# Fitting an antibody to the 10 kDa chaperonin

A lysine near the C terminus of the 10 kDa chaperonin touches both chains of the antibody Fv considered here, meeting the heavy chain with its backbone and lying against a light-chain tyrosine. All structures and binding changes below are computed predictions, not experimental observations.

Target: MNIEPIGERVLITPIIQQSKTAGGIYIPSSAKEERNEGIVAAIGTGNNNTALPINIGDHIIYADCKIEEFTYSNQNYIMLNFKDVIAKITKKT

Starting antibody: VH: EVKLLESGPGLVAPSESLSITCTISGFSLTQDGVSWIRQPPGKGLEWLGVISPDGETEFNSLFKSRLSITRDNSKSQVFLEMDSLQTDDTAMYYCAKGGSTGSILYWGQGTSVTVSS VL: EIVMTQSPKFMSTSIGDRVNITCKATQNVEDYVTWYQQKPGQSPQALIFLANIRFTGVPARFTGSGSGTDFTLTINNVKSEDLADYFCLQSEDEEYTFGSGTKLEIK

A model of the two together, with the target as the first chain:
């Protein structure tokens, strides 16, 4: 299976936040703080052969924007436009 | 398109030094790190070390005293140096690209190094 | 150093079977585990990263699971092209470590 974004679209695997505190107490859904973060799963071809400046596997933050959610091959995805990607989060090594 | 290509000497005499060049394209060495990995014939994979986007290095503690990793950002090249080679250093040597999470997702094709008299 | 104990070392299976390969870390590595497939004569290729995310082009029959110390690569509906060595890697620590590998043969 390959989902190939068209143009400047980016396919993201969302990061699912834990619904419990460290002590095992469930946090109600209404108290969840959604962080707009995900892992790049696929990248569009860009515009006019200009490659998008991110790579598959990157951990990114995206803006509050209209997103397209779906499930394919038992994995949840978000499709968004690169213009709504704000930043890349780097694990310090 | 991310690509990495290793270039090394092929044959090295015992006690001599190894120099391998990794030439990269499709990403910047100031944005993503490059790791070195080796695989002795018929054996598993051994992580050797990494040069991070900021130029800092980390090494496998078993090899640290013999390893150096440097780079030339303007030439898109990373260099592995290894001293005092012995026959058990015979292996396929790979460079590979990390990402923002540290996951290694892109590998070069490898270059074979044989240590023999 | 974090040791990744991979099992089994060797597995022989039939087309259509379900295969599980495990890696156990000596310390919590969160989800920083990547699984690789290495076909004969080739360099390793990423299958699964961050424990459960499929890399581009990887068939859906490959899935990853686990977190913390126990990780599993599952191959559903094994095909003849799945003949390969499989490795895990932890990348949580500054010193990365591979599992010792699993050789998968197809009957």
């Amino acid at each position: 299976m390959n989902i190939e974004p068209i143009g400047e679209r980016v396919l993201i695997t969302p990061i699912i936040q834990q619904s419990k505190t460290a002590g095992g107490i469930y946090i109600p859904s209404s108290a969840k703080e959604e962080r707009n973060e995900g892992i790049v799963a696929a990248i569009g071809t860009g515009n006019n052969n200009t490659a998008l400046p991110i790579n598959i596997g990157d951990h990114i933050i995206y803006a509050d924007c209209k997103i397209e959610e779906f499930t394919y091959s038992n994995q949840n995805y978000i499709m968004l436009n690169f213009k709504d990607v704000i930043a890349k989060i780097t694990k310090k090594t | 398109e991310v690509k990495l290509l290793e270039s090394g000497p092929g044959l090295v005499a015992p006690s001599e030094s190894l120099s391998i060049t990794c030439t990269i394209s499709g990403f910047s060495l100031t944005q993503d790190g490059v790791s070195w990995i080796r695989q002795p014939p018929g054996k598993g994979l051994e992580w050797l070390g990494v040069i991070s986007p900021d130029g800092e290095t980390e090494f496998n503690s078993l090899f640290k005293s013999r390893l150096s990793i440097t780079r030339d950002n303007s030439k898109s090249q990373v260099f592995l140096e290894m001293d005092s080679l012995q026959t058990d250093d015979t292996a396929m040597y790979y460079c590979a690209k990390g990402g923002s999470t540290g996951s290694i997702l892109y590998w070069g094709q490898g270059t074979s190094v044989t240590v023999s008299s | 150093e974090i040791v990744m104990t991979q099992s089994p070392k060797f597995m022989s299976t039939s087309i259509g079977d379900r295969v599980n390969i495990t890696c156990k870390a000596t310390q919590n590595v969160e989800d920083y585990v990547t699984w690789y497939q290495q076909k004969p004569g080739q360099s390793p290729q990423a299958l699964i990263f961050l424990a459960n995310i499929r890399f581009t082009g990887v068939p859906a029959r490959f899935t990853g699971s686990g977190s913390g110390t126990d990780f599993t690569l599952t191959i559903n509906n094994v095909k003849s092209e799945d003949l390969a060595d499989y490795f895990c890697l932890q990348s949580e620590d500054e010193e990365y470590t591979f599992g010792s590998g699993t050789k998968l043969e197809i009957k």

Antibody residues carry H: or L: and are numbered sequentially along each chain; target residues have no prefix. Each step mutates the template, the best design so far.

Initially, H:Ser100 in CDR-H3 hydrogen-bonds to Asp58 and to the backbones of His59, Ile89 and that lysine, Lys91. L:Tyr32 rests on Lys91, while CDR-L2 and its neighbors cover Thr13, Ile39 and Ile56.

## Around Ile56 and Gly57

In the H:E58N + H:G99A + L:T56I variant, predicted recognition of the target improves. H:Ala99 settles against Gly57, L:Ile56 keeps the threonine's contact with target Ile56, and H:Asn58 only grazes Thr93. H:Leu105 and L:Phe49 also close on Ile56, and H:Thr101 bonds to the Gly57 backbone. Fuller nonpolar packing may explain the gain, and this variant becomes the template.

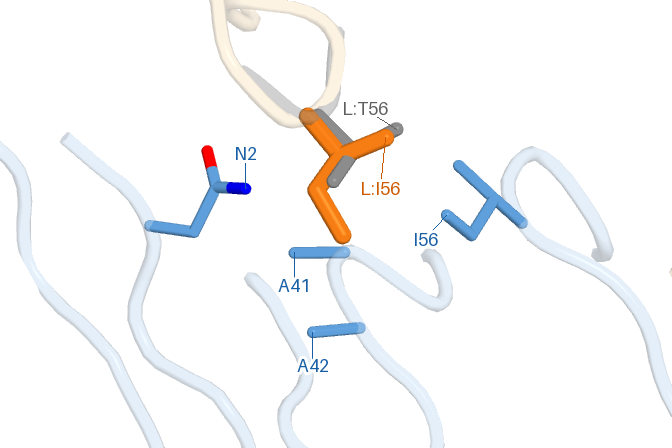
L:T56I beside target Asn2, Ala41 and Ile56, with the old side chain gray, the new one orange and target residues blue. Only one of the repeated predictions is pictured each time, with dashes for its possible hydrogen bonds; some don't hold up in repeat predictions, and the text doesn't count them.

Given H:S52A + L:Y32R + L:F55W, the model expects greatly diminished binding. Arginine gives up the tyrosine's contact with Lys91, plausibly through charge repulsion. L:Trp55 still meets Ile56, but H:Leu105 and L:Phe49 leave it, and H:Thr101 loses its bond to Gly57. Neither residue at H:52 holds the target.

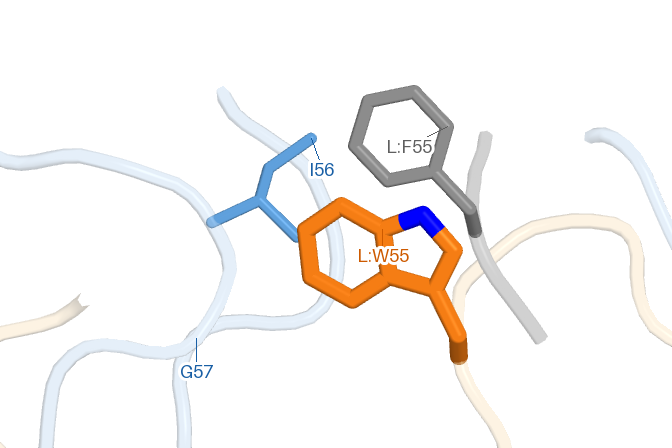
L:F55W beside target Ile56 and Gly57.

## CDR-H3 at Asp58 and His59

Incorporating H:E56V + H:S100T + L:Y32D + L:E94L is predicted to reduce affinity. H:Thr100 preserves the serine's hydrogen bonds but leans on Thr90 instead of Lys88. L:Asp32 trades aromatic packing on Lys91 for a salt bridge, while L:Leu94 rests on Thr93 and H:Val56 brushes it. An exposed ion pair may be poor compensation for the lost ring.

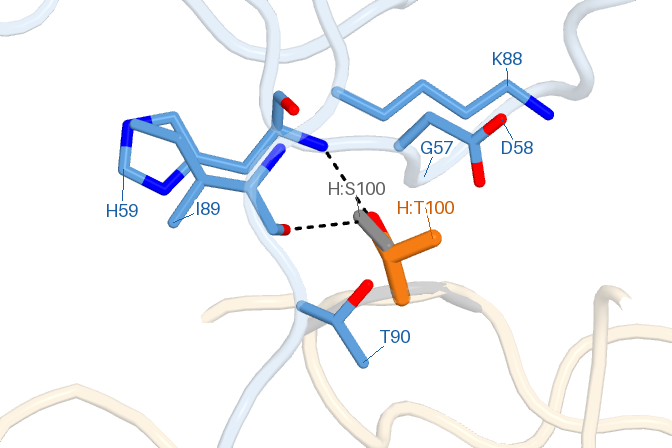
H:S100T among target Asp58, His59, Lys88 and Thr90.

For modelled binding, H:D32N + H:T101N + L:I56T is very harmful. In the template, H:Asp32 bonds to Asn55 and pairs with Lys88, H:Thr101 engages Gly57 and His59, and L:Ile56 covers target Ile56. The variant cannot be placed reliably, so which contacts fail is unknown.

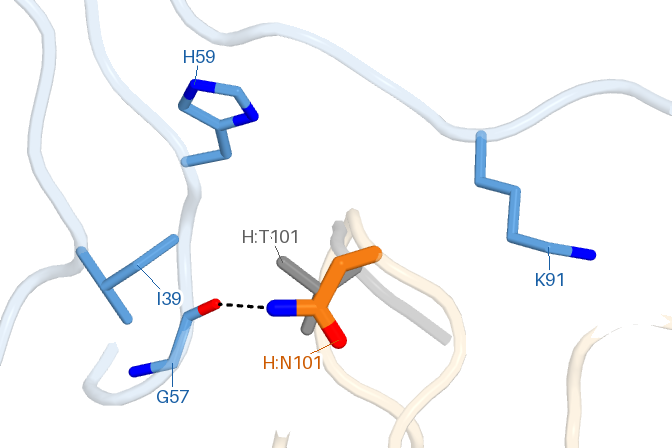
H:T101N with target Ile39, Gly57, His59 and Lys91.

Applied to the template, H:S52W + H:T101S + L:F55L favors predicted binding. H:Ser101 gives up packing on His59 but adds a backbone-to-backbone bond with Gly57, perhaps because it can sit closer without the methyl group. L:Leu55 and L:Phe49 withdraw from Ile56, and L:Ile56 now lies against Asn2, Ala41 and Tyr77. L:Arg54 replaces L:Asn52 in bonding to Gln75, while H:Trp52 merely skims Thr93. All three mutations enter the template.

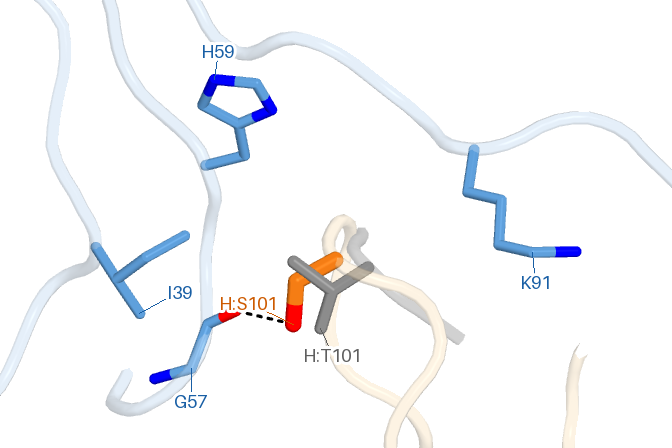
H:T101S with target Ile39, Gly57, His59 and Lys91.

## The light-chain flank and the central loop

In the L:Y32D + L:I56T + L:S91T variant, computed recognition is much poorer. L:Asp32 and L:Glu92 form salt bridges with Lys91, and L:Thr91 keeps a backbone bond to it. However, the tyrosine's packing disappears, H:Ser100 leaves Lys88, and L:Thr56 makes only glancing contacts. Again, added ion pairs appear not to repay lost packing.

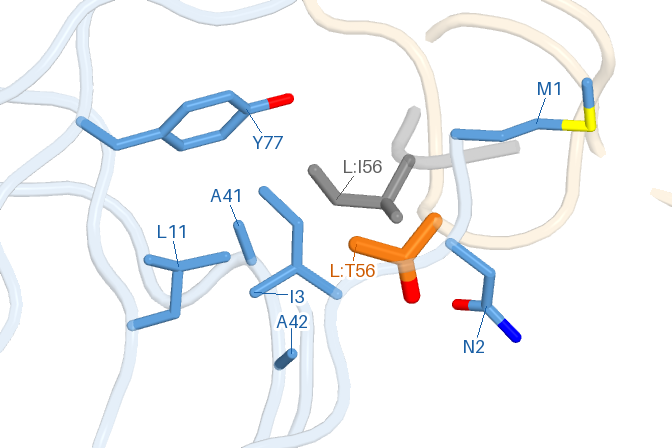
L:I56T near target Asn2, Ile3, Ala41 and Tyr77.

Given H:G26T + H:N58Q + H:S100G + L:Y32W, the model expects sharply diminished binding and finds no dependable arrangement of the complex. H:Gly26 and H:Asn58 have little target contact in the template. Suspicion therefore falls on removing the H:Ser100 hydroxyl or enlarging the ring beside Lys91.

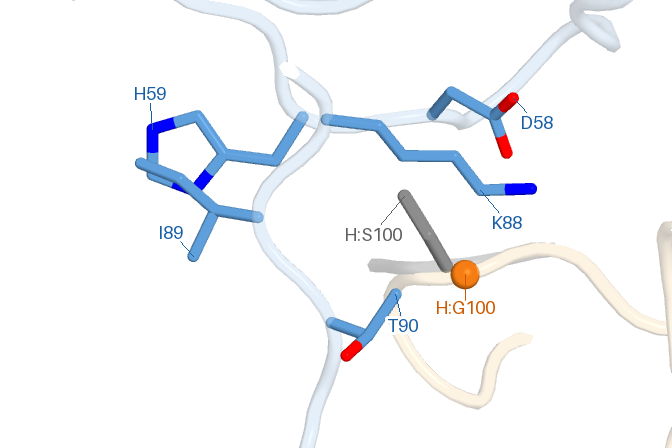
H:S100G among target Asp58, His59, Lys88 and Ile89.

Incorporating H:A99Y + H:S101H + L:I56A is predicted to reduce affinity severely. The new contacts are uncertain, but the old ones suggest why. H:Ala99 and H:Ser101 lie against Gly57, where rings may not fit, and alanine at L:56 offers less surface to Ala41 and Tyr77.

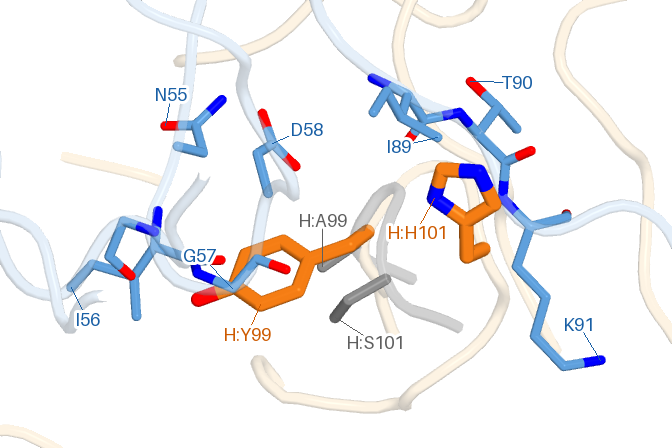
H:S101H + H:A99Y laid onto the template's pose, near target Ile56, Gly57, Asp58 and Lys91.

For predicted binding, H:G26D + L:Y32W + L:I53Y + L:D93G is strongly detrimental. L:Trp32 still meets Lys91, and L:Tyr53 still covers Thr13 and Ile39; the other mutations remove faint contacts. Although H:Tyr106 gains a bond to the Ile56 backbone, CDR-H3 loses packing on Asn55, Ile56 and Lys88. The larger rings may shift how the antibody sits.

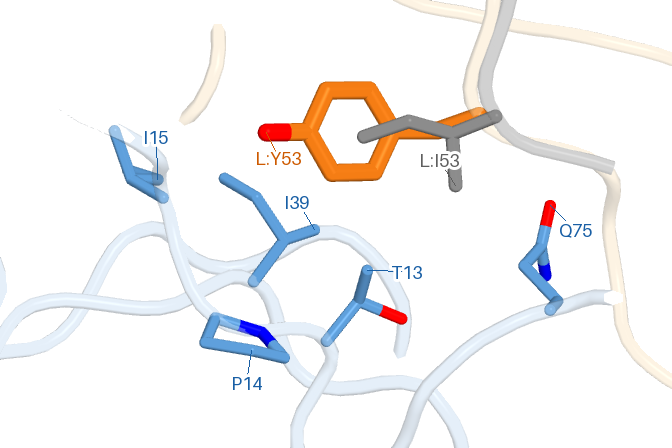
L:I53Y beside target Thr13, Ile15 and Ile39.

Applied to the template, H:D32N + H:G33P + H:S101T + L:I56T disfavors binding in the model. H:Thr101 regains His59 but loses the backbone-to-backbone bond with Gly57, and L:Thr56 exchanges its packing for a bond to the Ala41 backbone. H:Asn32 bonds to Asn55, H:Pro33 has no lasting contact, and H:Trp52 and H:Asp54 reach Lys92. These additions apparently fail to offset the losses.

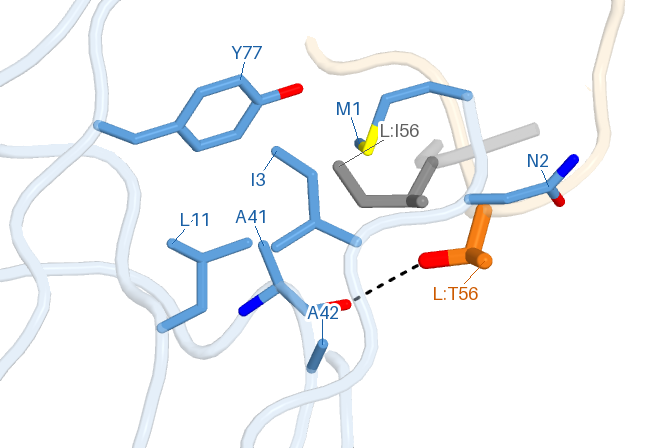
L:I56T with target Asn2, Ala41 and Tyr77.

In the H:S100L + H:S101G + H:Y106V variant, predicted recognition is far poorer, and the bound geometry is unresolved. The mutations remove both serine hydroxyls from the loop that bonds to the target backbone, along with the H:Tyr106 ring on Ile56. Leucine probably suits this polar site badly, since its side chain cannot form hydrogen bonds.

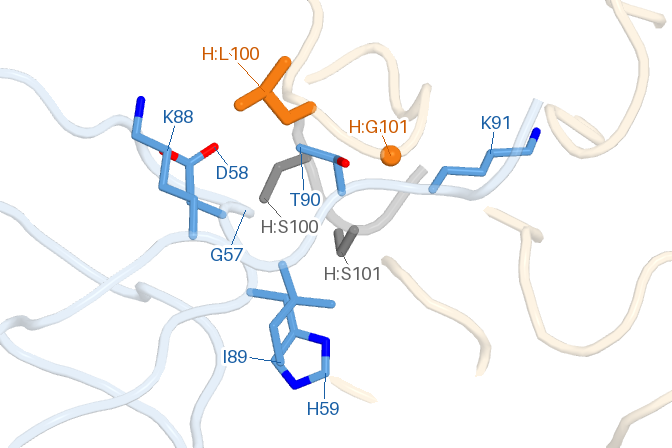
H:S100L + H:S101G among target Gly57, Asp58, His59 and Ile89.

## The C-terminal tail

Given H:P53G + H:Y106D + L:S91T + L:E94A, the model expects improved binding. The mutated residues' own contacts do not explain it: H:Asp106 leaves Ile56, L:Thr91 loses the bond to Lys91, L:Ala94 only brushes Thr93, and H:Gly53 stays clear. Nearby, however, H:Trp52 lies against Lys92, while H:Asp54 and H:Glu56 form salt bridges with it. Replacing proline with glycine may free CDR-H2 to surround this lysine. The template takes all four mutations.

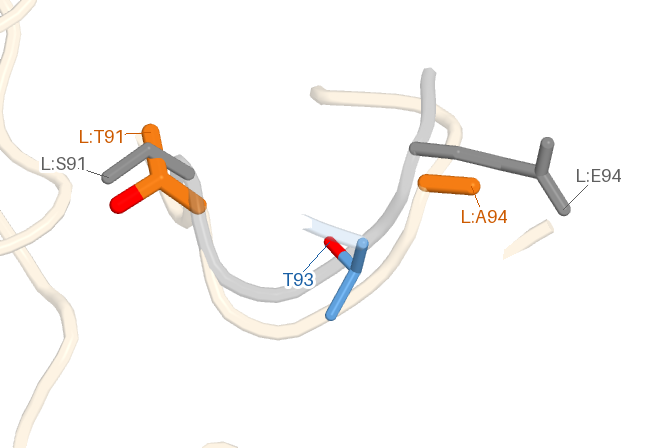
L:S91T + L:E94A with target Thr93.

Incorporating H:D54L + L:L50F + L:E92Y is expected to reduce affinity greatly. L:Phe50 retains contact with Ile39, and L:Tyr92 keeps the backbone bond to Lys91. Leucine at H:54 cannot form a salt bridge, however, and H:Trp52 and H:Glu56 also release Lys92. Loss of this cluster is the likeliest cause.

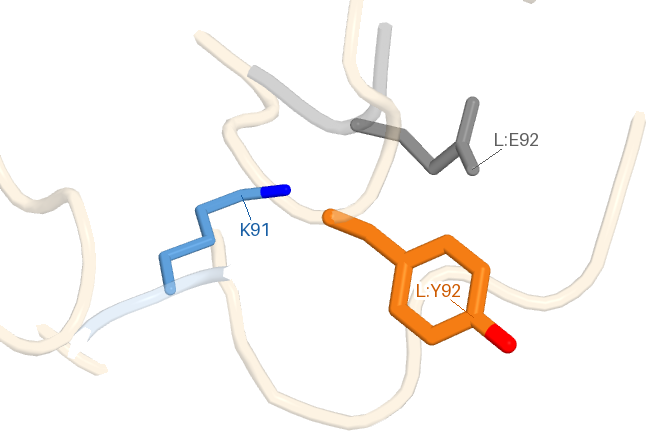
L:E92Y beside target Lys91.

## Around Ile39 and Ala41

For computed binding, H:D32G + H:S101P + L:N52H + L:I53M is very damaging, and no trustworthy complex emerges. Proline lacks both the hydroxyl and the backbone NH of serine, so it probably disrupts bonding to Gly57. Replacing L:Ile53, which covers Thr13 and Ile39, may add to the cost, as may the changes near Asp58 and Gln75.

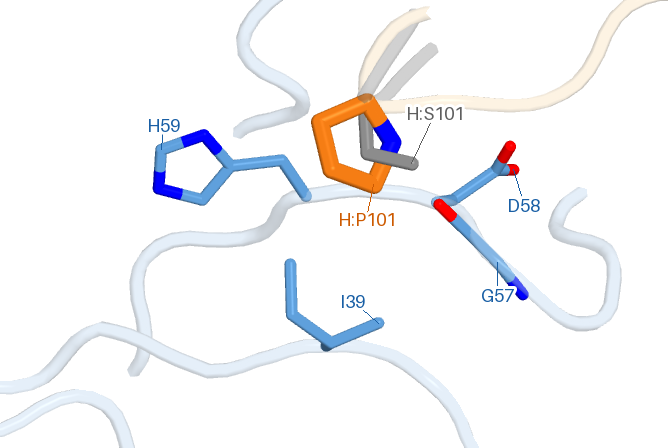
H:S101P laid onto the template's pose, near target Ile39, Gly57, Asp58 and His59.

Applied to the template, L:I56T + L:D93S + L:A94K disfavors predicted binding. L:Ser93 preserves the backbone bond to Thr93, and L:Lys94 adds packing there. L:Thr56 keeps Tyr77 but no longer covers Asn2 and Ala41, suggesting again that threonine is too small or too polar for this patch.

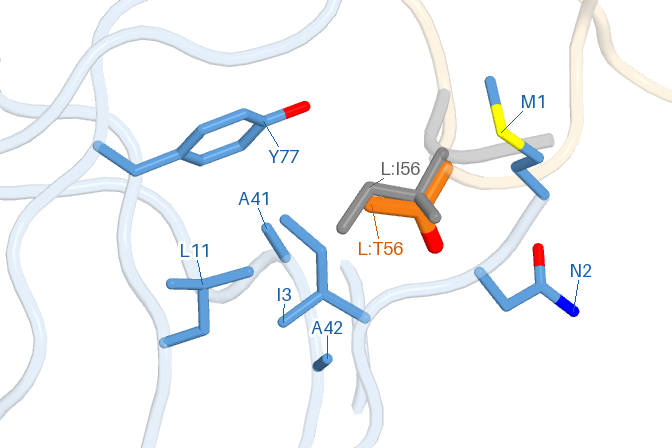
L:I56T near target Asn2, Ala41 and Tyr77.

## The whole interface

The best design is the template formed by H:P53G + H:Y106D + L:S91T + L:E94A, which also inherits H:S52W + H:E58N + H:G99A + H:T101S + L:F55L + L:T56I. It is predicted to bind far better than the starting antibody, through a confidently modelled interface.

Best design: VH: EVKLLESGPGLVAPSESLSITCTISGFSLTQDGVSWIRQPPGKGLEWLGVIWGDGETNFNSLFKSRLSITRDNSKSQVFLEMDSLQTDDTAMYYCAKGASSGSILDWGQGTSVTVSS VL: EIVMTQSPKFMSTSIGDRVNITCKATQNVEDYVTWYQQKPGQSPQALIFLANIRLIGVPARFTGSGSGTDFTLTINNVKSEDLADYFCLQTEDAEYTFGSGTKLEIK

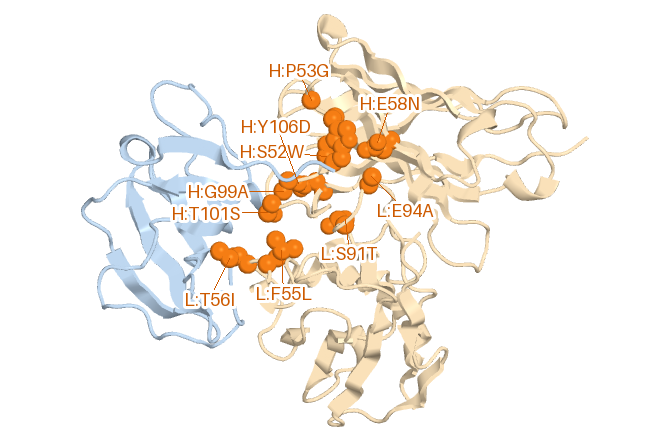
The final complex, with the target pale blue, the antibody pale orange and side chains that differ from the start as orange spheres.

Because every step combines mutations, preferences at single positions remain inferences. At the center, the predictions favor small CDR-H3 residues: alanine at H:99 against Gly57, and serines at H:100 and H:101 bonding to the target backbone. On the light chain they favor isoleucine at L:56 against Asn2, Ala41 and Tyr77, tyrosine at L:32 on Lys91, and the existing nonpolar residues at L:49, L:50 and L:53 over Ile39. At Lys92 they favor tryptophan at H:52 with acidic residues at H:54 and H:56.

The predictions discourage bulky residues at H:99 to H:101, glycine or proline in place of the serines, a smaller side chain at L:56, loss of the charge at H:54, and trading the L:32 tyrosine for a salt bridge.